Client: My target is the serine-protein kinase RsbW from Listeria monocytogenes serotype 4b.

Target sequence: MATMHDKITLQLPAKPEYVSLGRLSLSGIASRAGFSYEAIEDLKIAVSEAITNSVKHAFKGEDDGEITVEYLIYEDKLEVRVSDNGTSFDLETRKQEIGPYEVGEDAEMMRIGGLGLFLIETLMDDVKLYYDEGVSVVMTKYINEKQVEENAKSIST

Starting minibinder: SDEEILAELRQRAARNLAQRAAGDPEGEKLIAIFIDFLEKYIAMVEAGEDPNLTEEERQELLRQAREILAALKQ

Consultant: The structures and binding effects here are model predictions, so experiments might show something different.

Client: The first mutant changes binder D to Q at position 2 and L to Q at position 6. The aspartate touches target P16 and hydrogen-bonds to E17's backbone; the leucine rests against target E49 and T52. Is binding better, worse or the same?

Consultant: Better, by prediction, so this becomes the parent. Binder Q2 touches target P16 and V19, while binder Q6 hydrogen-bonds to target S48, E49 and T52. Satisfying that polar patch may help, as may removing a negative charge near target E17.

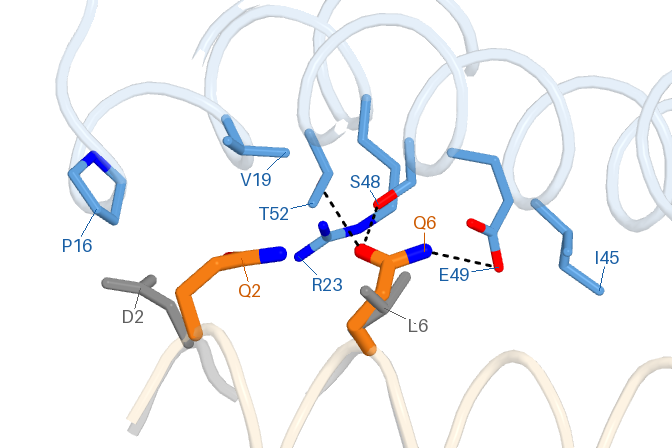
L to Q at position 6 and D to Q at position 2, old side chains gray and new orange, with target residues including P16, S48, E49 and T52 in blue. The close-ups each come from a single predicted structure, whose polar contacts are dashed; only those that persist from model to model count as bonds in the text.

Client: Before I order E to A at position 4, L to I at position 17 and G to Y at position 27, do they hurt binding? Only the leucine has steady target contacts, with T122 and L123.

Consultant: Yes, predicted binding probably suffers, so the parent stays. Binder I17 keeps target L123 but loses T122, perhaps because it branches differently. Neither other new residue makes steady contact.

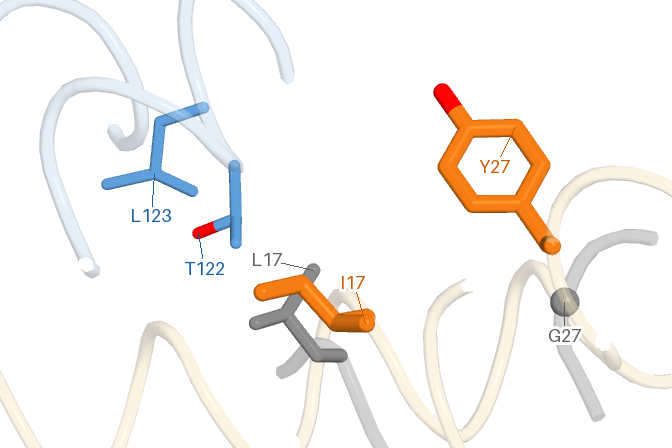
L to I at position 17 and G to Y at position 27, with target T122 and L123.

Client: Suppose I introduce L to Q at position 9, Q to M at position 19 and F to Q at position 34. Position 9 touches target R23, position 19 nothing steadily, and position 34 target F118 and L119. What happens?

Consultant: Binding is expected to weaken. The binder sits differently, with both new glutamines against target L115. Making hydrophobic contact residues polar likely undermines the original fit.

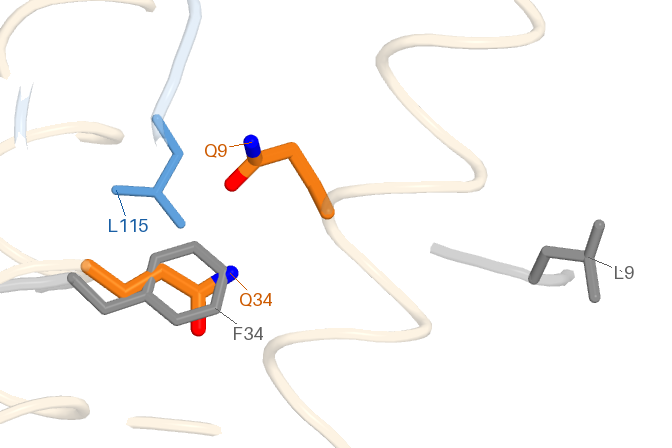
F to Q at position 34 and L to Q at position 9, with target L115 and the old binder overlaid on the new pose.

Client: Good or bad: R to L at position 12 and F to L at position 34? The arginine forms a salt bridge with target E41; the phenylalanine meets target F118 and L119.

Consultant: Probably bad, the predictions suggest. Binder L12 only grazes target E41 and I45, and binder L34 trades target L119 for T122. Losing either the bridge or the ring could matter.

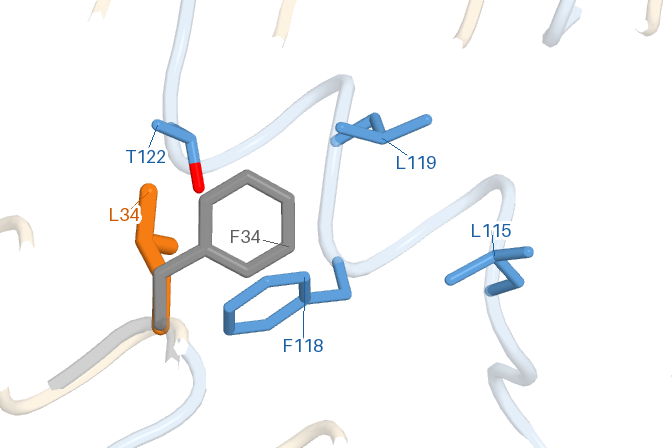
F to L at position 34, with target F118, L119 and T122.

Client: Can I safely order Q to N at position 6 and R to Y at position 10? The glutamine bonds to the polar patch; the arginine pairs with target E49 and lies against L115 and L119.

Consultant: No, predicted binding drops sharply. No reliable placement emerges, so contacts cannot explain it, though a shorter amide and a lost charge plausibly both weaken the hold on target E49.

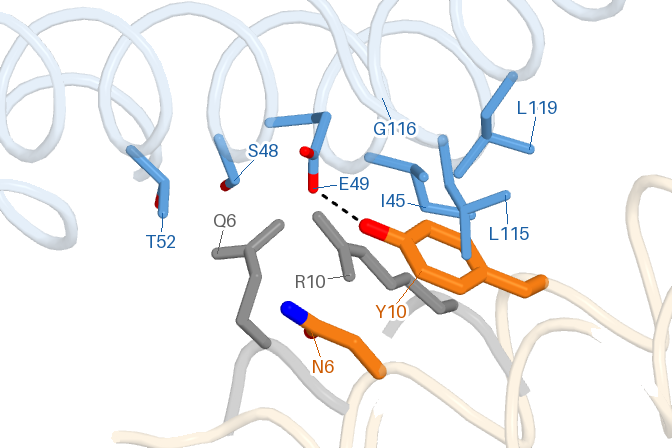
R to Y at position 10 and Q to N at position 6, with target S48, E49, T52 and L119.

Client: How does Q to D at position 2, Q to L at position 6 and Y to F at position 41 compare with the parent? The glutamines cover target P16, V19 and the polar patch; the tyrosine touches target M110, G114 and L115.

Consultant: Far worse in the model, with no dependable binding arrangement. Undoing the earlier glutamine gains is a plausible cause, but the tyrosine's share is unknown.

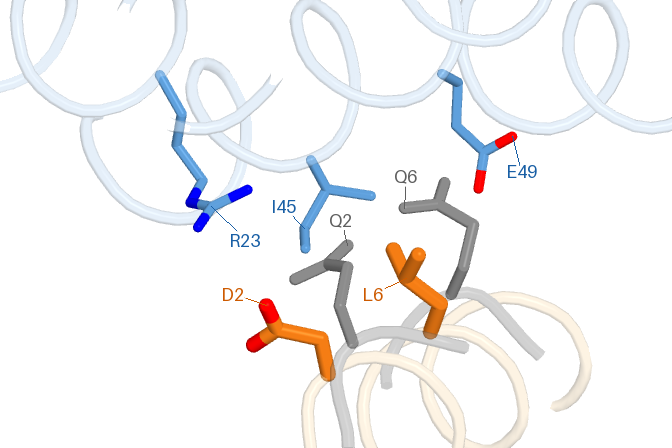
Q to L at position 6 and Q to D at position 2, with target R23, I45 and E49 and the old binder overlaid on the new pose.

Client: Would Q to H at position 6 and R to H at position 10 hurt? Both current residues engage target E49.

Consultant: Yes, predicted binding suffers greatly. Binder H6 bonds only to target T52. Binder H10 hydrogen-bonds to target E49 and touches L119, but the salt bridge is gone. Histidine, mostly uncharged, probably matches neither glutamine's flexibility nor arginine's reach and charge.

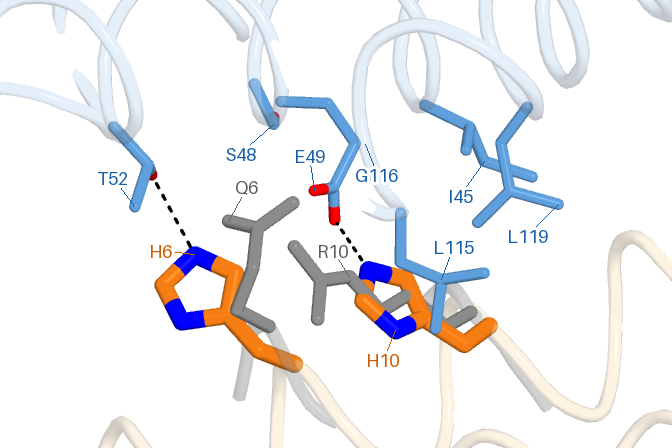
R to H at position 10 and Q to H at position 6, with target E49, T52 and L119.

Client: Suppose I make Q to N at position 2 and M to P at position 44. The glutamine meets target P16 and V19, the methionine target M110 and R111. What follows?

Consultant: Modelled binding weakens severely. Binder N2 retains only target P16, and binder P44 makes no lasting contact. Proline lacks a backbone amide hydrogen, so it may also distort the binder's second helix.

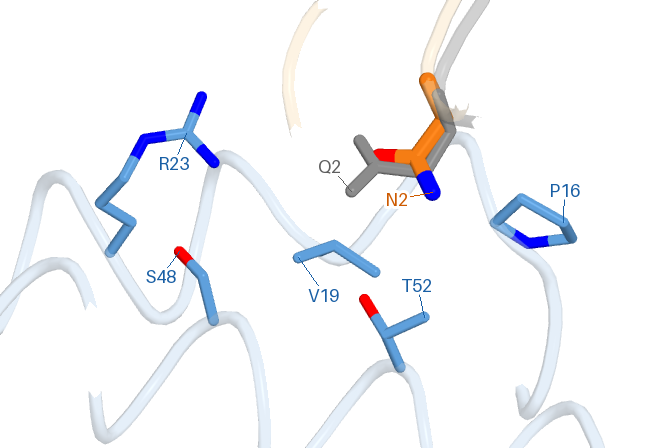
Q to N at position 2, with target P16 and V19.

Client: Good or bad: L to I at position 9, R to H at position 20 and K to Q at position 40? The leucine touches target R23, the arginine bridges to target E38 and D42, and the lysine meets target M110.

Consultant: Very bad for predicted binding. The binder shifts, with its I9 against target I45 and L119 and its Q40 still on target M110. Binder H20 has no steady partner, making the lost salt bridges a likely contributor.

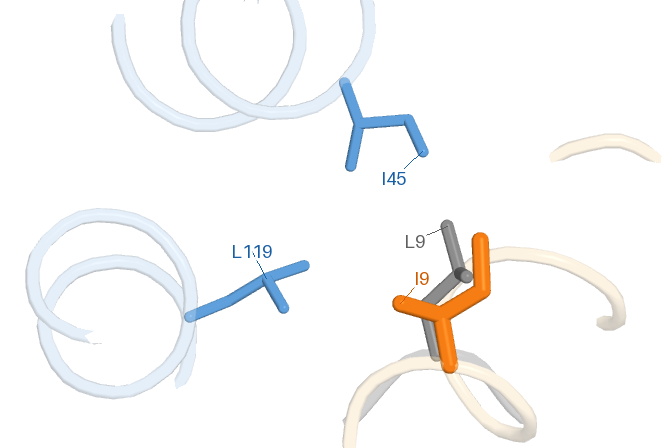
L to I at position 9, with target I45 and L119 and the old binder overlaid on the new pose.

Client: Can I order Q to L at position 6, Y to F at position 41 and M to Q at position 44 without losing binding? The glutamine holds the polar patch, while the others sit around target M110.

Consultant: No, a steep loss is predicted. The complex is too uncertain to read contacts from, but leucine cannot make glutamine's side-chain hydrogen bonds, and position 44 may prefer something hydrophobic.

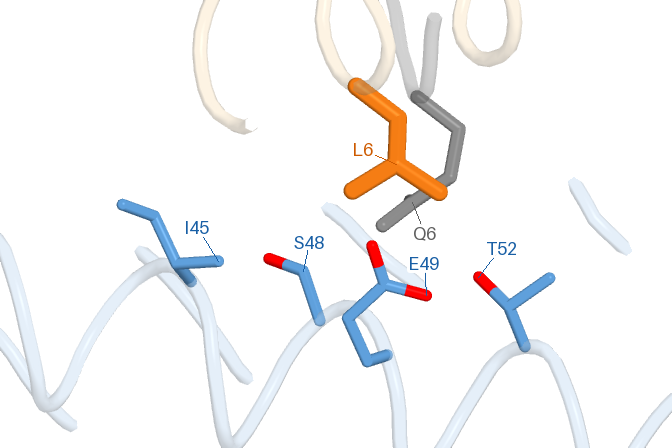
Q to L at position 6, with target S48, E49 and T52.

Client: Is R to T at position 10 with M to L at position 44 better, worse or the same? The arginine contacts target E49, L115 and L119; the methionine, target M110 and R111.

Consultant: Much worse, as computed, and the binder shifts. Its L44 keeps methionine's partners and adds target A107, but its T10 merely brushes target L119. That suggests the missing arginine is the larger problem.

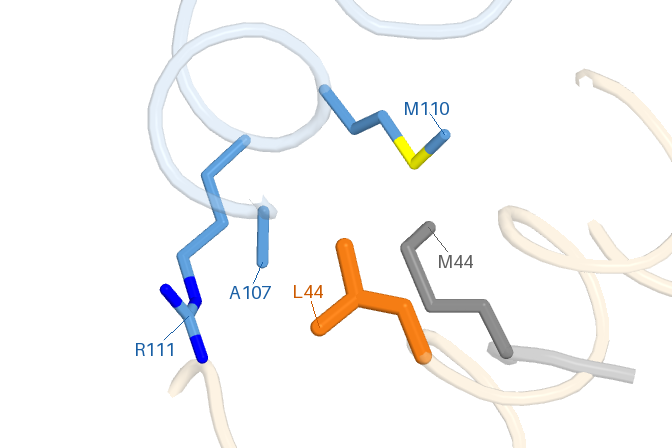
M to L at position 44, with target A107, M110 and R111.

Client: Before I order M to F at position 44 and A to S at position 65, do they hurt? The methionine lies on target M110 and R111; the alanine, in the third helix, has no steady contact.

Consultant: No, they are predicted to help, and this becomes the parent. Binder F44 covers target A107, M110 and R111, while binder S65 stays unengaged. The broad ring plausibly fits this surface better, though the changes are not separated.

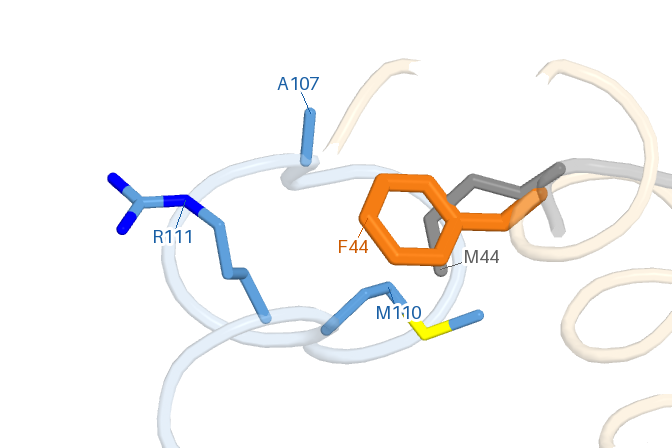
M to F at position 44, with target A107, M110 and R111.

Client: Suppose I add I to V at position 5, V to L at position 45 and I to L at position 68. Position 5 grazes target R23, position 68 grazes target L115, and position 45 has no steady partner. What happens?

Consultant: Predicted binding improves slightly, making this the parent. Binder L68 now settles against target L115, which may explain the gain; contacts at the other two positions are unchanged.

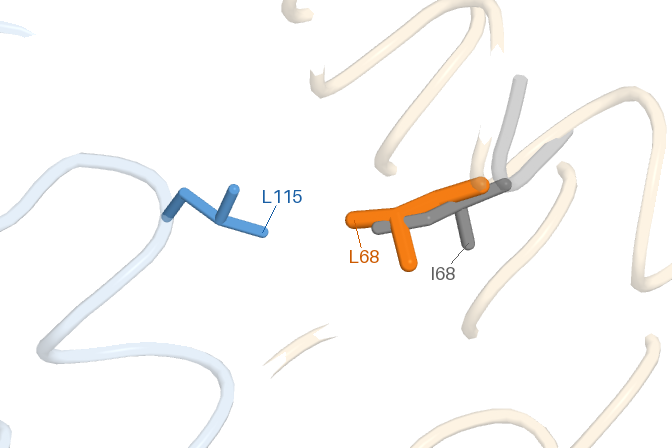
I to L at position 68, with target L115.

Client: Good or bad: N to R at position 16 and E to Y at position 49? The asparagine skims target E41 and I45; the glutamate, in a binder loop, skims target R111.

Consultant: Slightly bad, by prediction, so the parent stays. Binder R16 gains salt bridges to target E38 and D42, while binder Y49 hardly reaches target R111. Those contacts don't explain the decline, although binder R20 already serves the same acids.

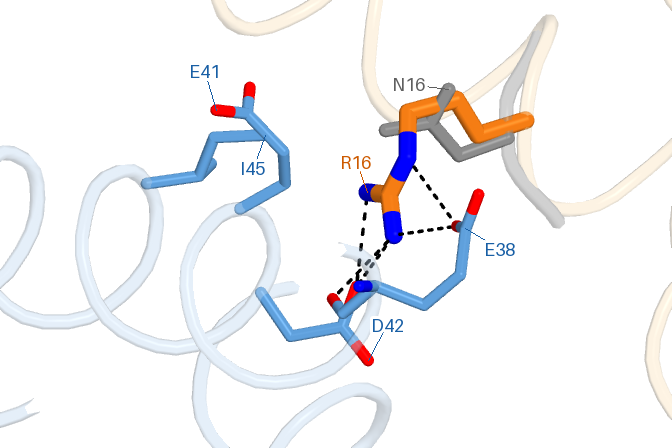
N to R at position 16, with target E38, E41 and D42.

Client: Can I safely order Q to D at position 2 and Q to L at position 6 in this parent? The glutamines still meet target P16, V19 and the polar patch.

Consultant: No, binding is expected to drop. Binder D2 again sits near negatively charged target E17, and binder L6 touches target E49 and T52 without hydrogen bonds. This supports the value of the glutamines as a pair.

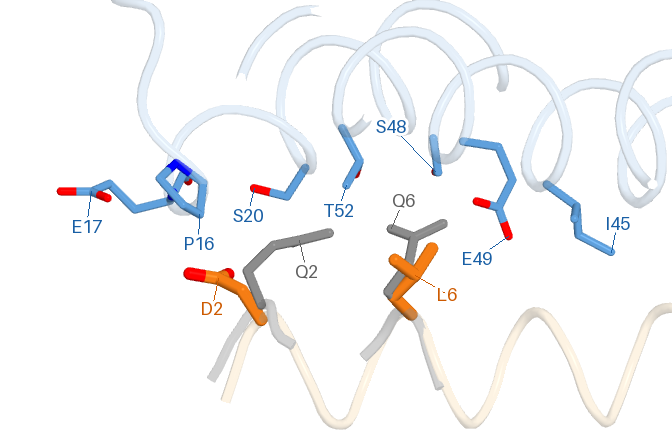
Q to D at position 2 and Q to L at position 6, with target P16, E17, E49 and T52.

Client: Is Q to L at position 6 with Y to F at position 41 better, worse or the same? The glutamine bonds to the polar patch; the tyrosine touches target M110 and G114.

Consultant: Worse, in the predictions. Binder F41 keeps those neighbors and adds target L115. Binder L6 still covers the patch, suggesting that filling the space cannot replace hydrogen bonding.

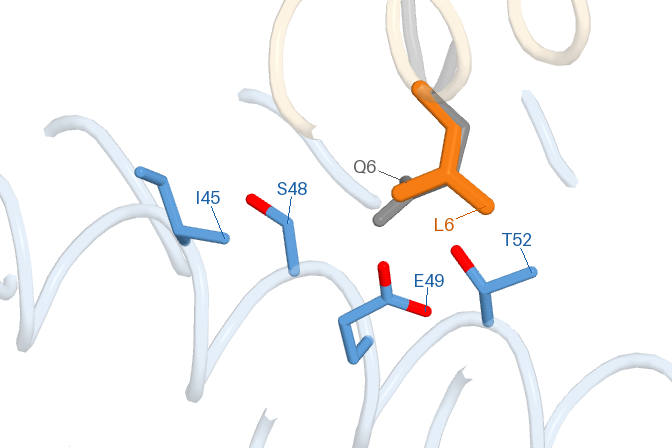
Q to L at position 6, with target S48, E49 and T52.

Client: Would Q to L at position 6, E to D at position 8 and F to P at position 44 hurt? The glutamine holds the polar patch, the glutamate nothing steadily, and the phenylalanine target A107, M110 and R111.

Consultant: Yes, modelled binding suffers badly. Binder L6 loses the hydrogen bonds, D8 stays unengaged, and P44 only brushes target E108 and R111. Replacing the aromatic ring with a helix breaker likely compounds the damage.

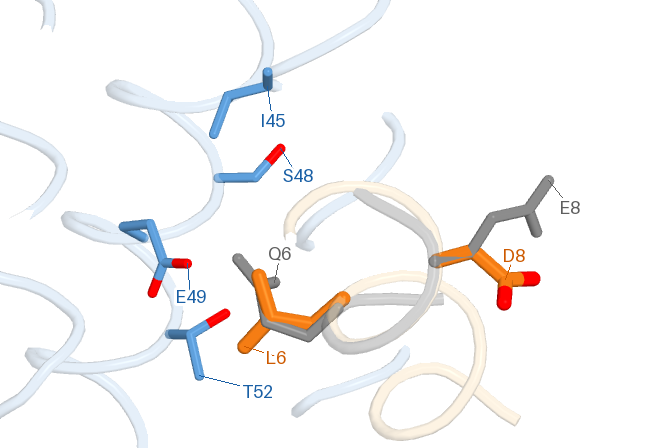
Q to L at position 6 and E to D at position 8, with target S48, E49 and T52.

Client: Suppose this parent gets Q to D at position 2, Q to L at position 6 and Y to F at position 41. Their current target partners are P16 and V19, the polar patch, and M110 and G114, respectively. What happens?

Consultant: Predicted binding weakens. Binder D2 bonds to target E17's backbone, binder L6 rests on target E49 and T52, and binder F41 adds target L115. The same reversions lose with tyrosine retained, so the missing glutamines probably suffice to explain it.

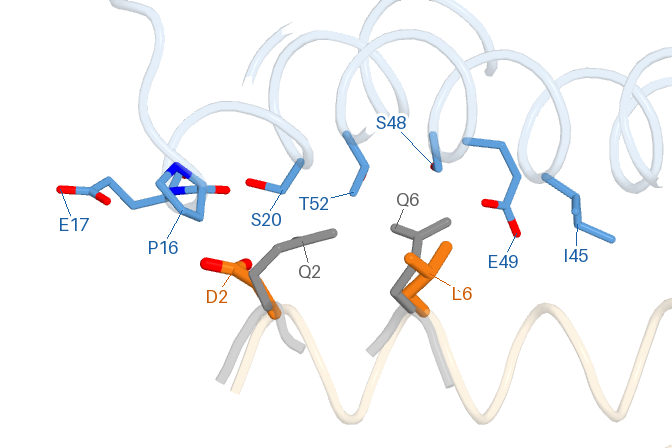
Q to L at position 6 and Q to D at position 2, with target E17, E49 and T52.

Client: Which design comes out best overall?

Consultant: The current parent, predicted to bind far better than the start. It carries the new residues Q2, V5, Q6, F44, L45, S65 and L68.

Final sequence: SQEEVQAELRQRAARNLAQRAAGDPEGEKLIAIFIDFLEKYIAFLEAGEDPNLTEEERQELLRQSRELLAALKQ

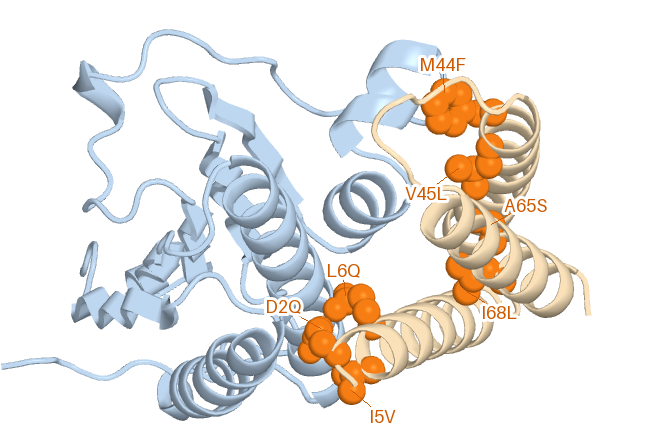
The final complex, with the target pale blue, the binder pale orange and side chains differing from the start as orange spheres.

Client: What does this target want from a binder?

Consultant: On the binder's first helix, the predictions favor glutamine at position 2 beside target P16 and V19, and at position 6 for hydrogen bonds to target S48, E49 and T52. They favor arginine at positions 10 and 20, and probably 12, facing the target's acids.

Elsewhere they favor hydrophobic bulk: leucine at positions 9, 17 and 68, and aromatic rings at positions 34, 37, 41 and 44, which cover the target surface around M110, L115 and F118.

They disfavor mutants that put leucine at position 6 or proline at position 44, replace those arginines, or make the hydrophobic contacts polar. Extra salt bridges do not guarantee a gain. Since the changes come in groups, each single-position preference remains an inference.